# Mutations in a minibinder designed against a Parcubacteria response regulatory domain

The starting design was a 94-residue minibinder that rested two helices against its target, a response regulatory domain-containing protein from the Parcubacteria group. All structures and binding effects described here came from computation, and none should be taken as an experimental measurement.

Target sequence: MYKVLFVDDHKPFLEMYSLKFSQSGFETAVCQDSSKVLELARQTRPDIIFLDLVMGKHDGIEVLKQLKSTLETKWIPVVMFSNIDNAADRDLCIKNGASHYLVKIRFTPTELAEYARKVLTLM

Starting binder sequence: MSEKIRVRREGDTLIVEYEVDGISLRLEVDLEDLEDDDDEEPDITLRSVDGDVEDVDDDIIERMLFLAMLEAYTVLKDEDAVQAIYKVYVQLFQ

Computed backbone of the complex, before any changes:
Amino acid sequence: MYKVLFVDDHKPFLEMYSLKFSQSGFETAVCQDSSKVLELARQTRPDIIFLDLVMGKHDGIEVLKQLKSTLETKWIPVVMFSNIDNAADRDLCIKNGASHYLVKIRFTPTELAEYARKVLTLM
Amino acid sequence: MSEKIRVRREGDTLIVEYEVDGISLRLEVDLEDLEDDDDEEPDITLRSVDGDVEDVDDDIIERMLFLAMLEAYTVLKDEDAVQAIYKVYVQLFQ
């Protein structure tokens, strides 16, 4: 029913989240390449995007800005999902239109799926 | 947090030790077989130090594997360990 897009350049984590979300009744898409996120979001029309902040040379903040400045994607909730736990990065993401900023160590795959369902059913 | 995760290598064995709420778990993953075949399931031993692992909630085991993957990735920077733990996750939670 709900569609989720995961954006992270680290394949094992992407696969782990995708597996859990698929088992939890989500349709899932994954993207390792930050340069392809916008086109994939247009194609799949996800209900929510989980976006890693740090992806090699391409900063997740740049992807966030691109999504939020593009008519077809700007209304899709983008939740930052990052290993980094500091207020400056969190505040910058929120300022640029992220709906929330979650720290990975605080959310198992099961807890993240529960979070996503809660957010989507409240919309 | 009152929980503790430790991840280390001893030769070709990856050792994960996890403690939470009076439960102490030890996972040993044989890395040698995984390096030979990407599709092969890992040989593992998972035990509870003071009890029966079959009595441990699956959510606790999932959290152990998740935290171990994060530790391997962020602290050890050991990509082979990350992949091995992910294969254990698939084996147990497919």

The binder's first helix supplied most of the contacts. At one end, binder E62 formed a salt bridge with target K20 and a hydrogen bond with target T110, while binder R63 lay against target T108. In the middle, binder F66, L67, M69 and L70 covered a largely nonpolar surface that included target P12, F13, M16, Y17 and I105. Binder Y73, further along, met target H10 and F13.

The second helix ran alongside the target stretch from H10 to Q23, touching it through binder E79, V82, Y86, Y89 and F93. Each round applied one or two mutations to the best design so far and was judged against that design.

## Round 1: E to S at position 62 and L to N at position 70

With E to S at position 62 and L to N at position 70 introduced, the predicted affinity of the binder for the target fell sharply. In the first helix, binder E62 had engaged target K20, P109 and T110, whereas the short serine held no lasting contact. Binder L70 had nestled against target F13, K104 and I105, but the polar asparagine only grazed F13, I105 and N83. Binder Q94 gained a contact with target L19.

Losing either the charged anchor or the nonpolar packing could have been costly, and this round did not separate the two. The starting design was retained.

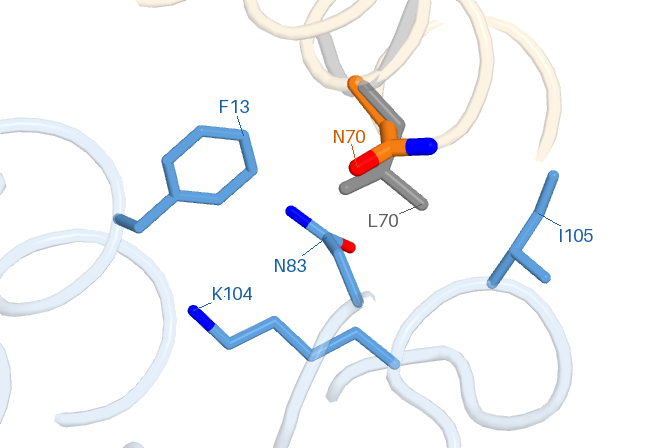
Close-up of L to N at binder position 70, with the old side chain in gray, the new one in orange, and target F13, N83, K104 and I105 in blue. Dashes in these pictures mark polar contacts in a single prediction; some don't hold up in repeat predictions, and the text doesn't count them.

## Round 2: F to Y at position 93

The variant with F to Y at position 93 was expected to show weaker binding than the best design so far. This residue, at the end of the second helix, hydrogen-bonded to target Q23 through its backbone, and the tyrosine did the same. The contacts therefore did not explain the decline, and the mutation was dropped.

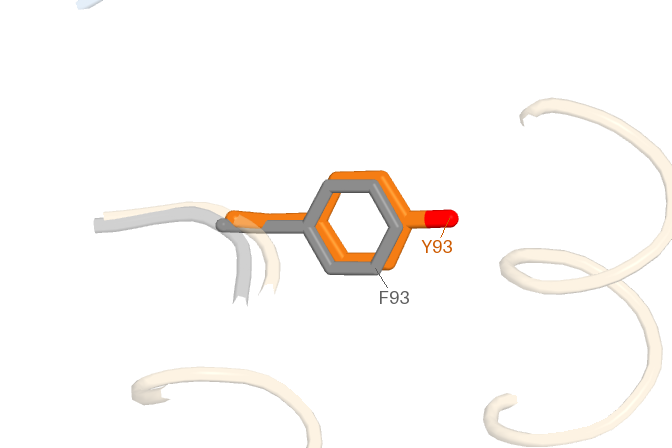
Close-up of F to Y at binder position 93, with no target residue near enough to be drawn.

## Round 3: E to N at position 79

The binder with E to N at position 79 was predicted to bind the target about as avidly as the best design so far. Binder E79, in the second helix, had touched and hydrogen-bonded to target H10. The shorter, neutral asparagine made no persistent contact, and binder F66 lost touch with target I105. The bond from this position to H10 apparently contributed little. With no gain, E79 was kept.

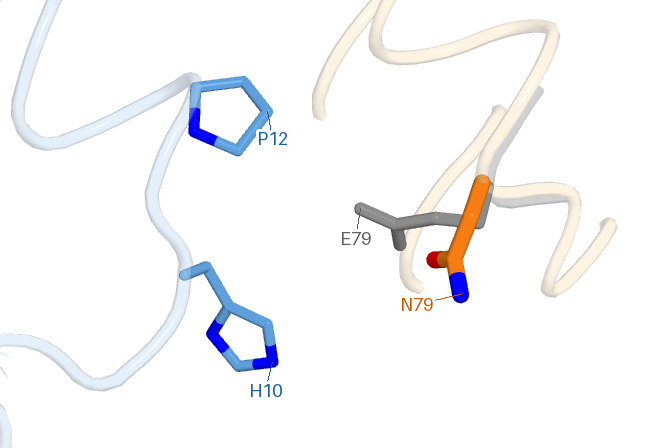
Close-up of E to N at binder position 79, with target H10 and P12.

## Round 4: L to F at position 67

With L to F at position 67 introduced, the computed affinity dropped steeply. Both side chains lay against target I105 from the first helix, but the neighbouring contacts shifted. Binder F66 exchanged target I105 for F13, and binder R63 gained a salt bridge with target E111. The bulkier ring may have disturbed the seating of the helix, although these changes did not clearly account for so large a loss. Leucine was retained.

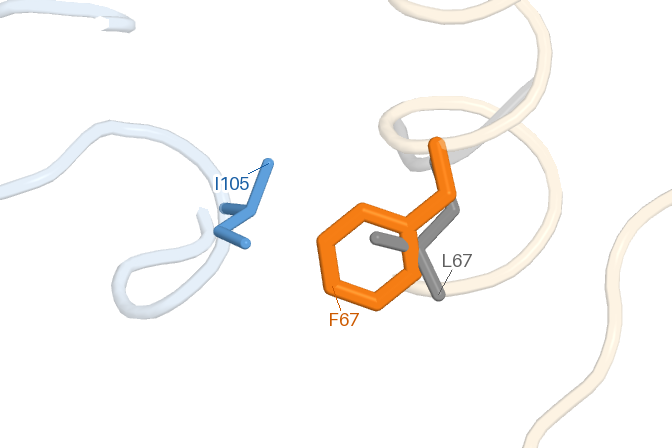
Close-up of L to F at binder position 67, with target I105.

## Round 5: E to D at position 62

The variant with E to D at position 62 was expected to show far weaker binding than the best design so far. Aspartate preserved the hydrogen bond to target T110 but lost the salt bridge with K20 and the contact with P109. Binder F66 also came away from target M16 and I105.

Aspartate carries the same charge as glutamate on a side chain one methylene shorter. The result suggested that charge alone was insufficient and that reach mattered here. The mutation was discarded.

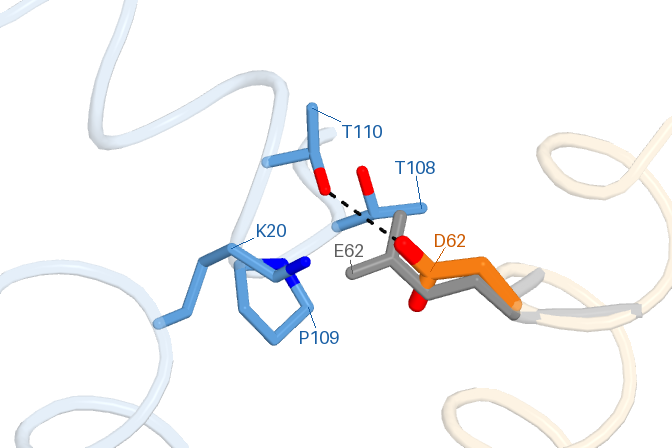
Close-up of E to D at binder position 62, with target K20, T108, P109 and T110.

## Round 6: Y to G at position 89

The binder with Y to G at position 89 was predicted to bind much less avidly than the best design so far. Binder Y89, in the second helix, had covered target M16 and L19. The variant could not be placed reliably on the target, so its contacts were unknown. Glycine removes the side chain and tends to destabilize helices, and either effect could have contributed. Y89 stayed.

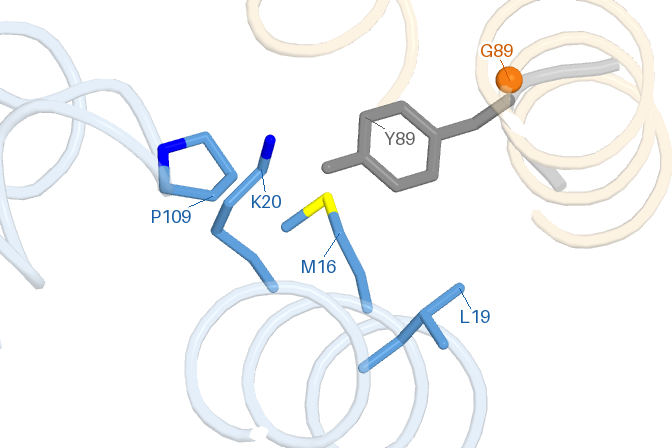
Close-up of Y to G at binder position 89, with target M16, L19, K20 and P109.

## Round 7: M to L at position 69 and Q to I at position 94

With M to L at position 69 and Q to I at position 94 introduced, the modelled affinity fell substantially. Binder M69, in the first helix, had spanned target P12, F13 and M16, and the branched leucine reached only F13 and M16. At the binder's terminus, Q94 had brushed target Q23, whereas isoleucine settled against target L19. Binder Y89 lost its own contact with L19.

Poorer coverage at position 69 and displacement of Y89 were both plausible causes. Neither mutation was carried forward.

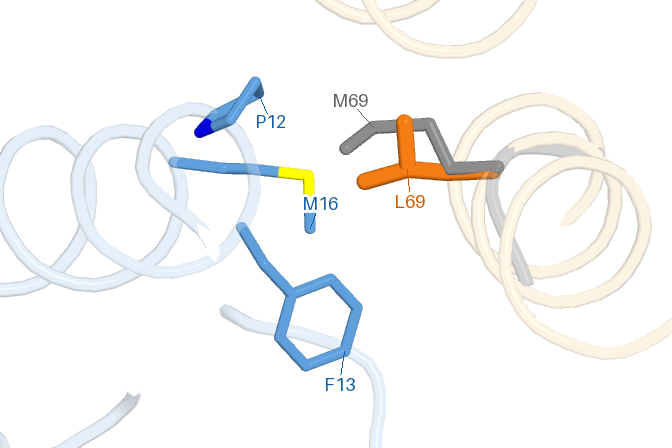
Close-up of M to L at binder position 69, with target P12, F13 and M16.

## Round 8: Y to N at position 89

The variant with Y to N at position 89 was expected to bind far more weakly than the best design so far. Asparagine maintained no contact with target M16 or L19, and the backbone hydrogen bond from binder F93 to target Q23 disappeared. Together with the glycine variant, this suggested that a large side chain with a nonpolar face held this end of the second helix against the target. The tyrosine was again kept.

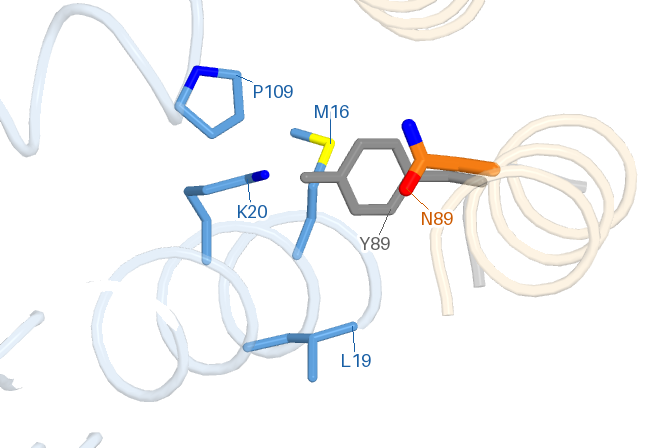
Close-up of Y to N at binder position 89, with target M16, L19, K20 and P109.

## Round 9: M to Y at position 69

The binder with M to Y at position 69 was predicted to bind much less avidly than the best design so far. Tyrosine touched target P12 and M16 but missed F13. Elsewhere, binder E62 lost its salt bridge with target K20, binder F66 left target M16, and binder E79 no longer rested against target H10.

Such widespread changes suggested that the rigid ring fitted poorly where flexible methionine had followed the surface. The mutation was not adopted.

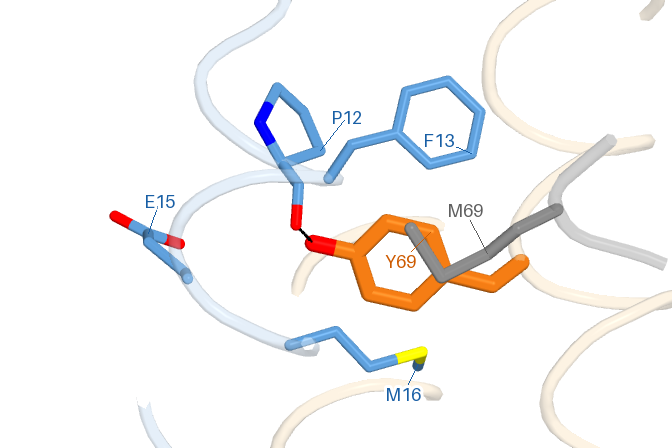
Close-up of M to Y at binder position 69, with target P12, F13, E15 and M16.

## Round 10: E to M at position 62

With E to M at position 62 introduced, the predicted affinity declined steeply. Methionine only skimmed target T110 and replaced none of the glutamate's polar interactions. Binder F66 lost target M16, and binder Y89 lost target L19. Because methionine is about as long as glutamate, the position appeared to need the carboxylate as well as the reach. The starting design remained in place.

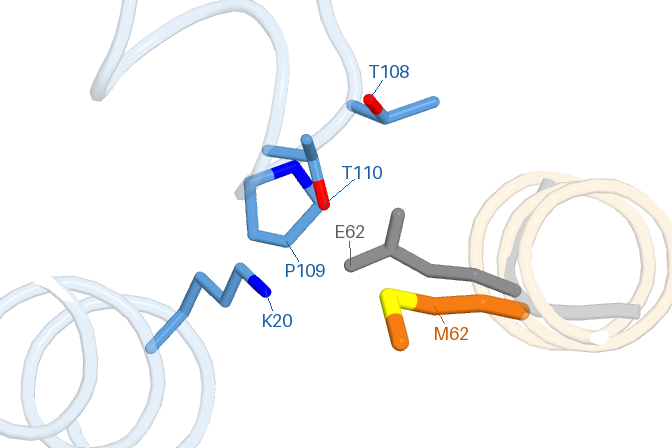
Close-up of E to M at binder position 62, with target K20, T108, P109 and T110.

## Round 11: V to H at position 82

The variant with V to H at position 82 was expected to show much weaker binding than the best design so far. Binder V82, in the second helix, had sat against target H10 and P12. Histidine kept both contacts and added a hydrogen bond to H10, while binder E79 lost its bond to that residue. Binder F66 gained target F13 but lost I105 and F107.

The larger side chain probably shifted the interface at a cost that the new bond did not repay. Valine was retained.

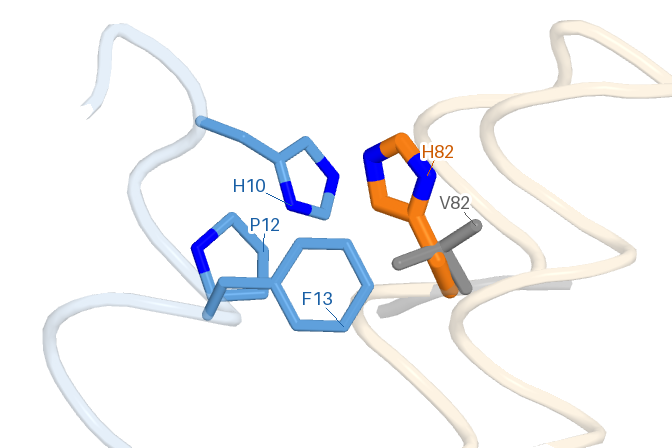
Close-up of V to H at binder position 82, with target H10, P12 and F13.

## Round 12: V to Y at position 82

The binder with V to Y at position 82 was predicted to bind far less avidly than the best design so far. Tyrosine touched only target P12. Binder M69 lost target P12 and F13, and binder E62 lost its salt bridge with target K20 while gaining contact with T108. Both rings tried at position 82 thus rearranged contacts on the first helix, which suggested that the site had room only for a compact residue. This mutation was also set aside.

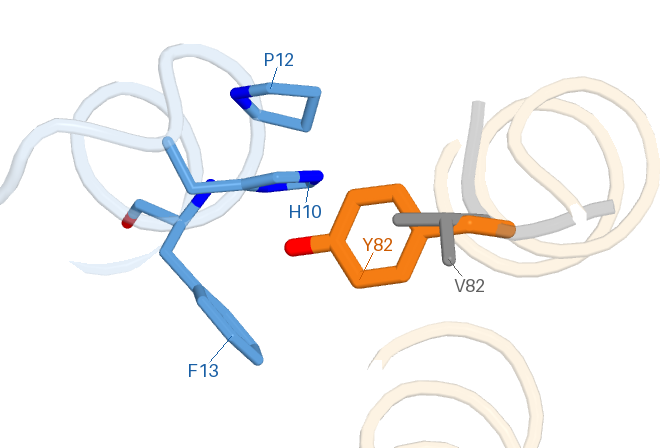
Close-up of V to Y at binder position 82, with target H10, P12 and F13.

## Round 13: F to Y at position 66

With F to Y at position 66 introduced, the predicted affinity rose. Binder F66, central to the first helix, had been surrounded by target M16, Y17, K104, I105, F107, T108 and P109. Tyrosine kept this packing, apart from trading I105 for F13. It also hydrogen-bonded to target Y17 and to the backbone of K104 and F107. Nearby, binder R63 gained a salt bridge with target E111, and binder L67 lost contact with target I105.

The pocket evidently offered polar partners that phenylalanine could not use, and the added hydroxyl probably satisfied them while the ring stayed enclosed. This variant became the best design so far.

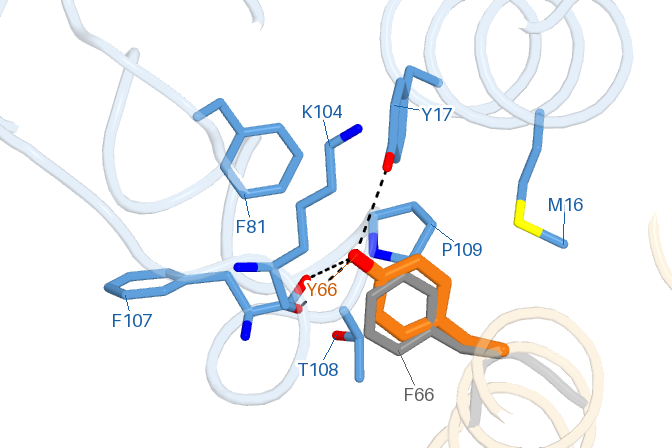
Close-up of F to Y at binder position 66, with target M16, Y17, F81, K104, F107, T108 and P109.

## Round 14: D to V at position 59

The variant with D to V at position 59 was expected to show binding on par with the best design so far. Binder D59, in the first helix, had only fleeting contact with target T110, and valine formed no stable contact. The position seemed too peripheral for the loss of its charge to matter, and the aspartate was kept.

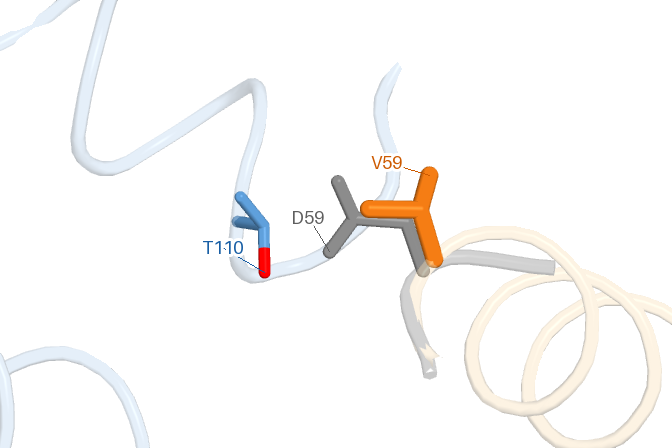
Close-up of D to V at binder position 59, with target T110.

## Round 15: Q to L at position 83

The binder with Q to L at position 83 was predicted to bind about as avidly as the best design so far. From this site in the second helix, both side chains merely grazed target P12. A more hydrophobic residue presumably gained nothing because it had so little target surface to cover. Glutamine stayed.

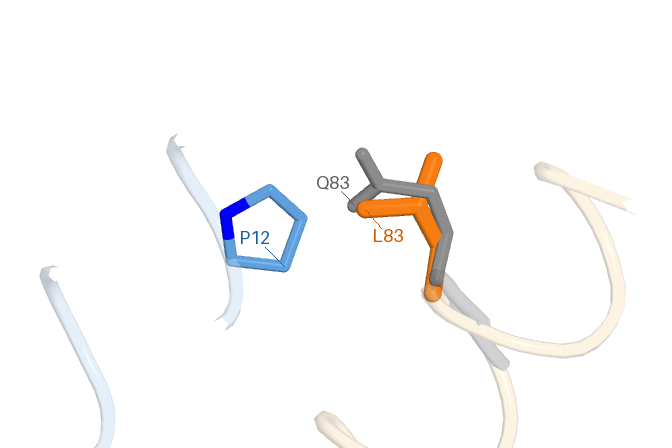
Close-up of Q to L at binder position 83, with target P12.

## Round 16: E to K at position 62 and R to F at position 63

With E to K at position 62 and R to F at position 63 introduced, the computed affinity fell sharply. Binder E62 had paired with target K20 and hydrogen-bonded to the side chain and backbone of T110. Binder R63 had lain against target T108 and paired with E111.

No dependable binding arrangement emerged for the variant. Lysine would have brought a positive charge near target K20, and phenylalanine could not form a salt bridge, but their separate effects were unresolved. Both were discarded.

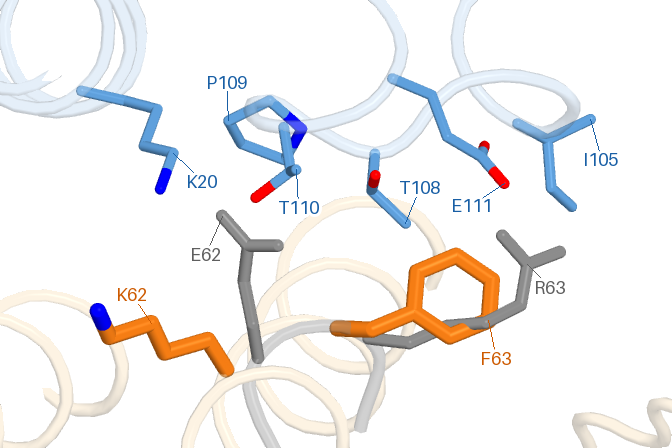
Close-up of E to K at binder position 62 and R to F at position 63, with target K20, I105, T108, P109, T110 and E111.

## Round 17: E to L at position 62

The variant with E to L at position 62 was expected to show far weaker binding than the best design so far. Leucine made only glancing contact with target M16 and T110, and the salt bridge and hydrogen bonds of the glutamate were gone. As with methionine, a nonpolar side chain appeared ill suited to this polar site. E62 was retained.

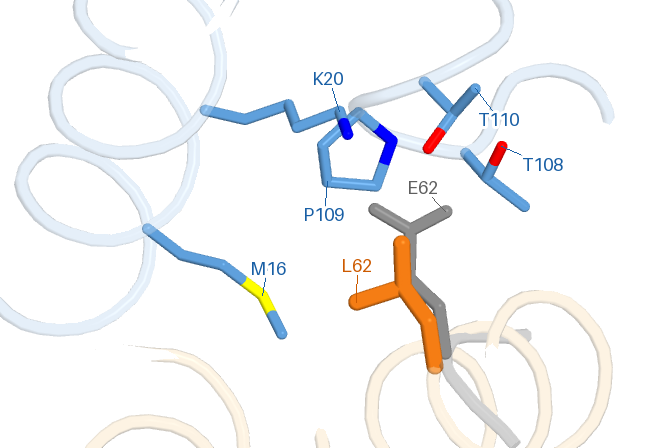
Close-up of E to L at binder position 62, with target M16, K20, T108, P109 and T110.

## Round 18: E to N at position 62 and M to E at position 69

The binder with E to N at position 62 and M to E at position 69 was predicted to bind much less avidly than the best design so far. Its position on the target was too uncertain to assign contacts. Asparagine lacked the length and charge with which binder E62 had reached target K20, while glutamate at position 69 would have faced nonpolar target P12, F13 and M16. Either mismatch might have sufficed, and neither mutation was kept.

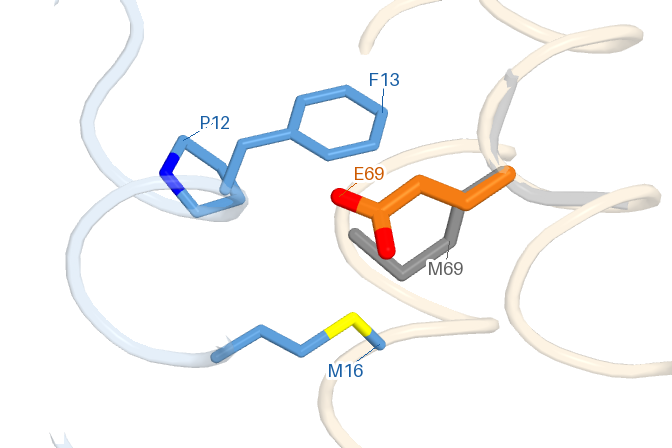
Close-up of M to E at binder position 69, with the variant laid onto the earlier design's pose beside target P12, F13 and M16.

## Round 19: Y to H at position 73 and Y to A at position 86

With Y to H at position 73 and Y to A at position 86 introduced, the predicted affinity increased. In the first helix, histidine preserved the contacts of binder Y73 with target H10 and F13 and added a hydrogen bond to H10. In the second, binder Y86 had touched target P12, E15 and M16 and hydrogen-bonded to E15, whereas alanine met only P12. Binder E62 gained a hydrogen bond to target T108 and contact with P109, binder L67 regained target I105, and binder R63 lost its salt bridge with target E111.

The new bond to H10 may have helped, or the smaller side chains may have let the helices settle more closely. Neither mutation was tested alone, and both were carried forward.

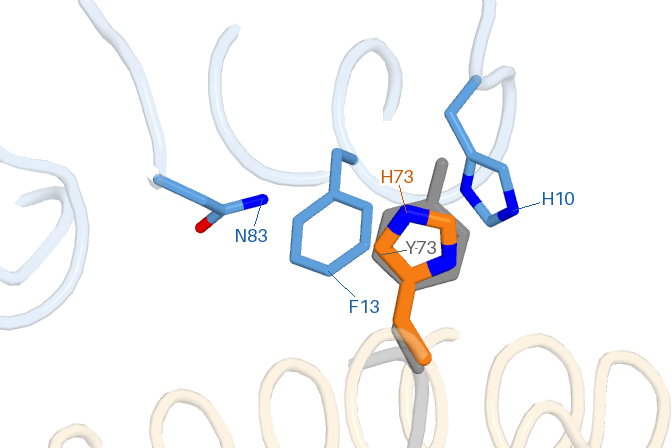
Close-up of Y to H at binder position 73, with target H10, F13 and N83.

## The resulting design

The best design overall came from round 19 and carried F to Y at position 66, Y to H at position 73 and Y to A at position 86. It was predicted to bind far better than the starting design, and its interface was modelled with confidence.

Final binder sequence: MSEKIRVRREGDTLIVEYEVDGISLRLEVDLEDLEDDDDEEPDITLRSVDGDVEDVDDDIIERMLYLAMLEAHTVLKDEDAVQAIAKVYVQLFQ

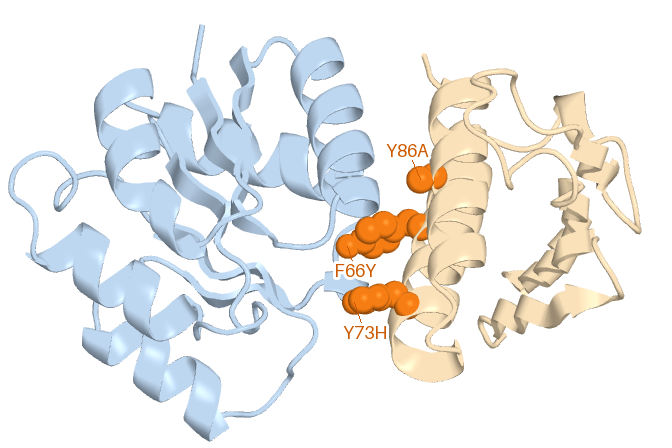
The whole final complex, with the target in pale blue, the binder in pale orange, and the side chains that differ from the start as orange spheres.

## What the predictions favored for this target

At the centre of the interface, the predictions favored tyrosine at binder position 66, where it lay among target F13, M16, Y17 and P109 and hydrogen-bonded to the backbone of K104 and F107. Glutamate was preferred at binder position 62 over every shorter or nonpolar replacement tested alone. In the final model it bonded to target T108 and T110, although the earlier salt bridge with K20 was no longer evident.

Around these anchors, the favored designs kept nonpolar side chains of matching shape: binder M69 over target P12, F13 and M16, binder L67 and L70 against target I105, and a compact V82 beside target P12. They also retained the large ring of binder Y89 over target M16 and L19. Histidine at position 73, facing target H10, and alanine at position 86 were supported only as a pair, while positions 59, 79 and 83 each tolerated the substitution tried.

The predictions argued against losing the glutamate at binder position 62, placing rings at 67, 69 or 82, shrinking the side chain at 89, and, less strongly, using tyrosine at 93. An added hydrogen bond accompanied better predicted binding when the surrounding packing was largely preserved, but did not compensate for a side chain that appeared too large for its site.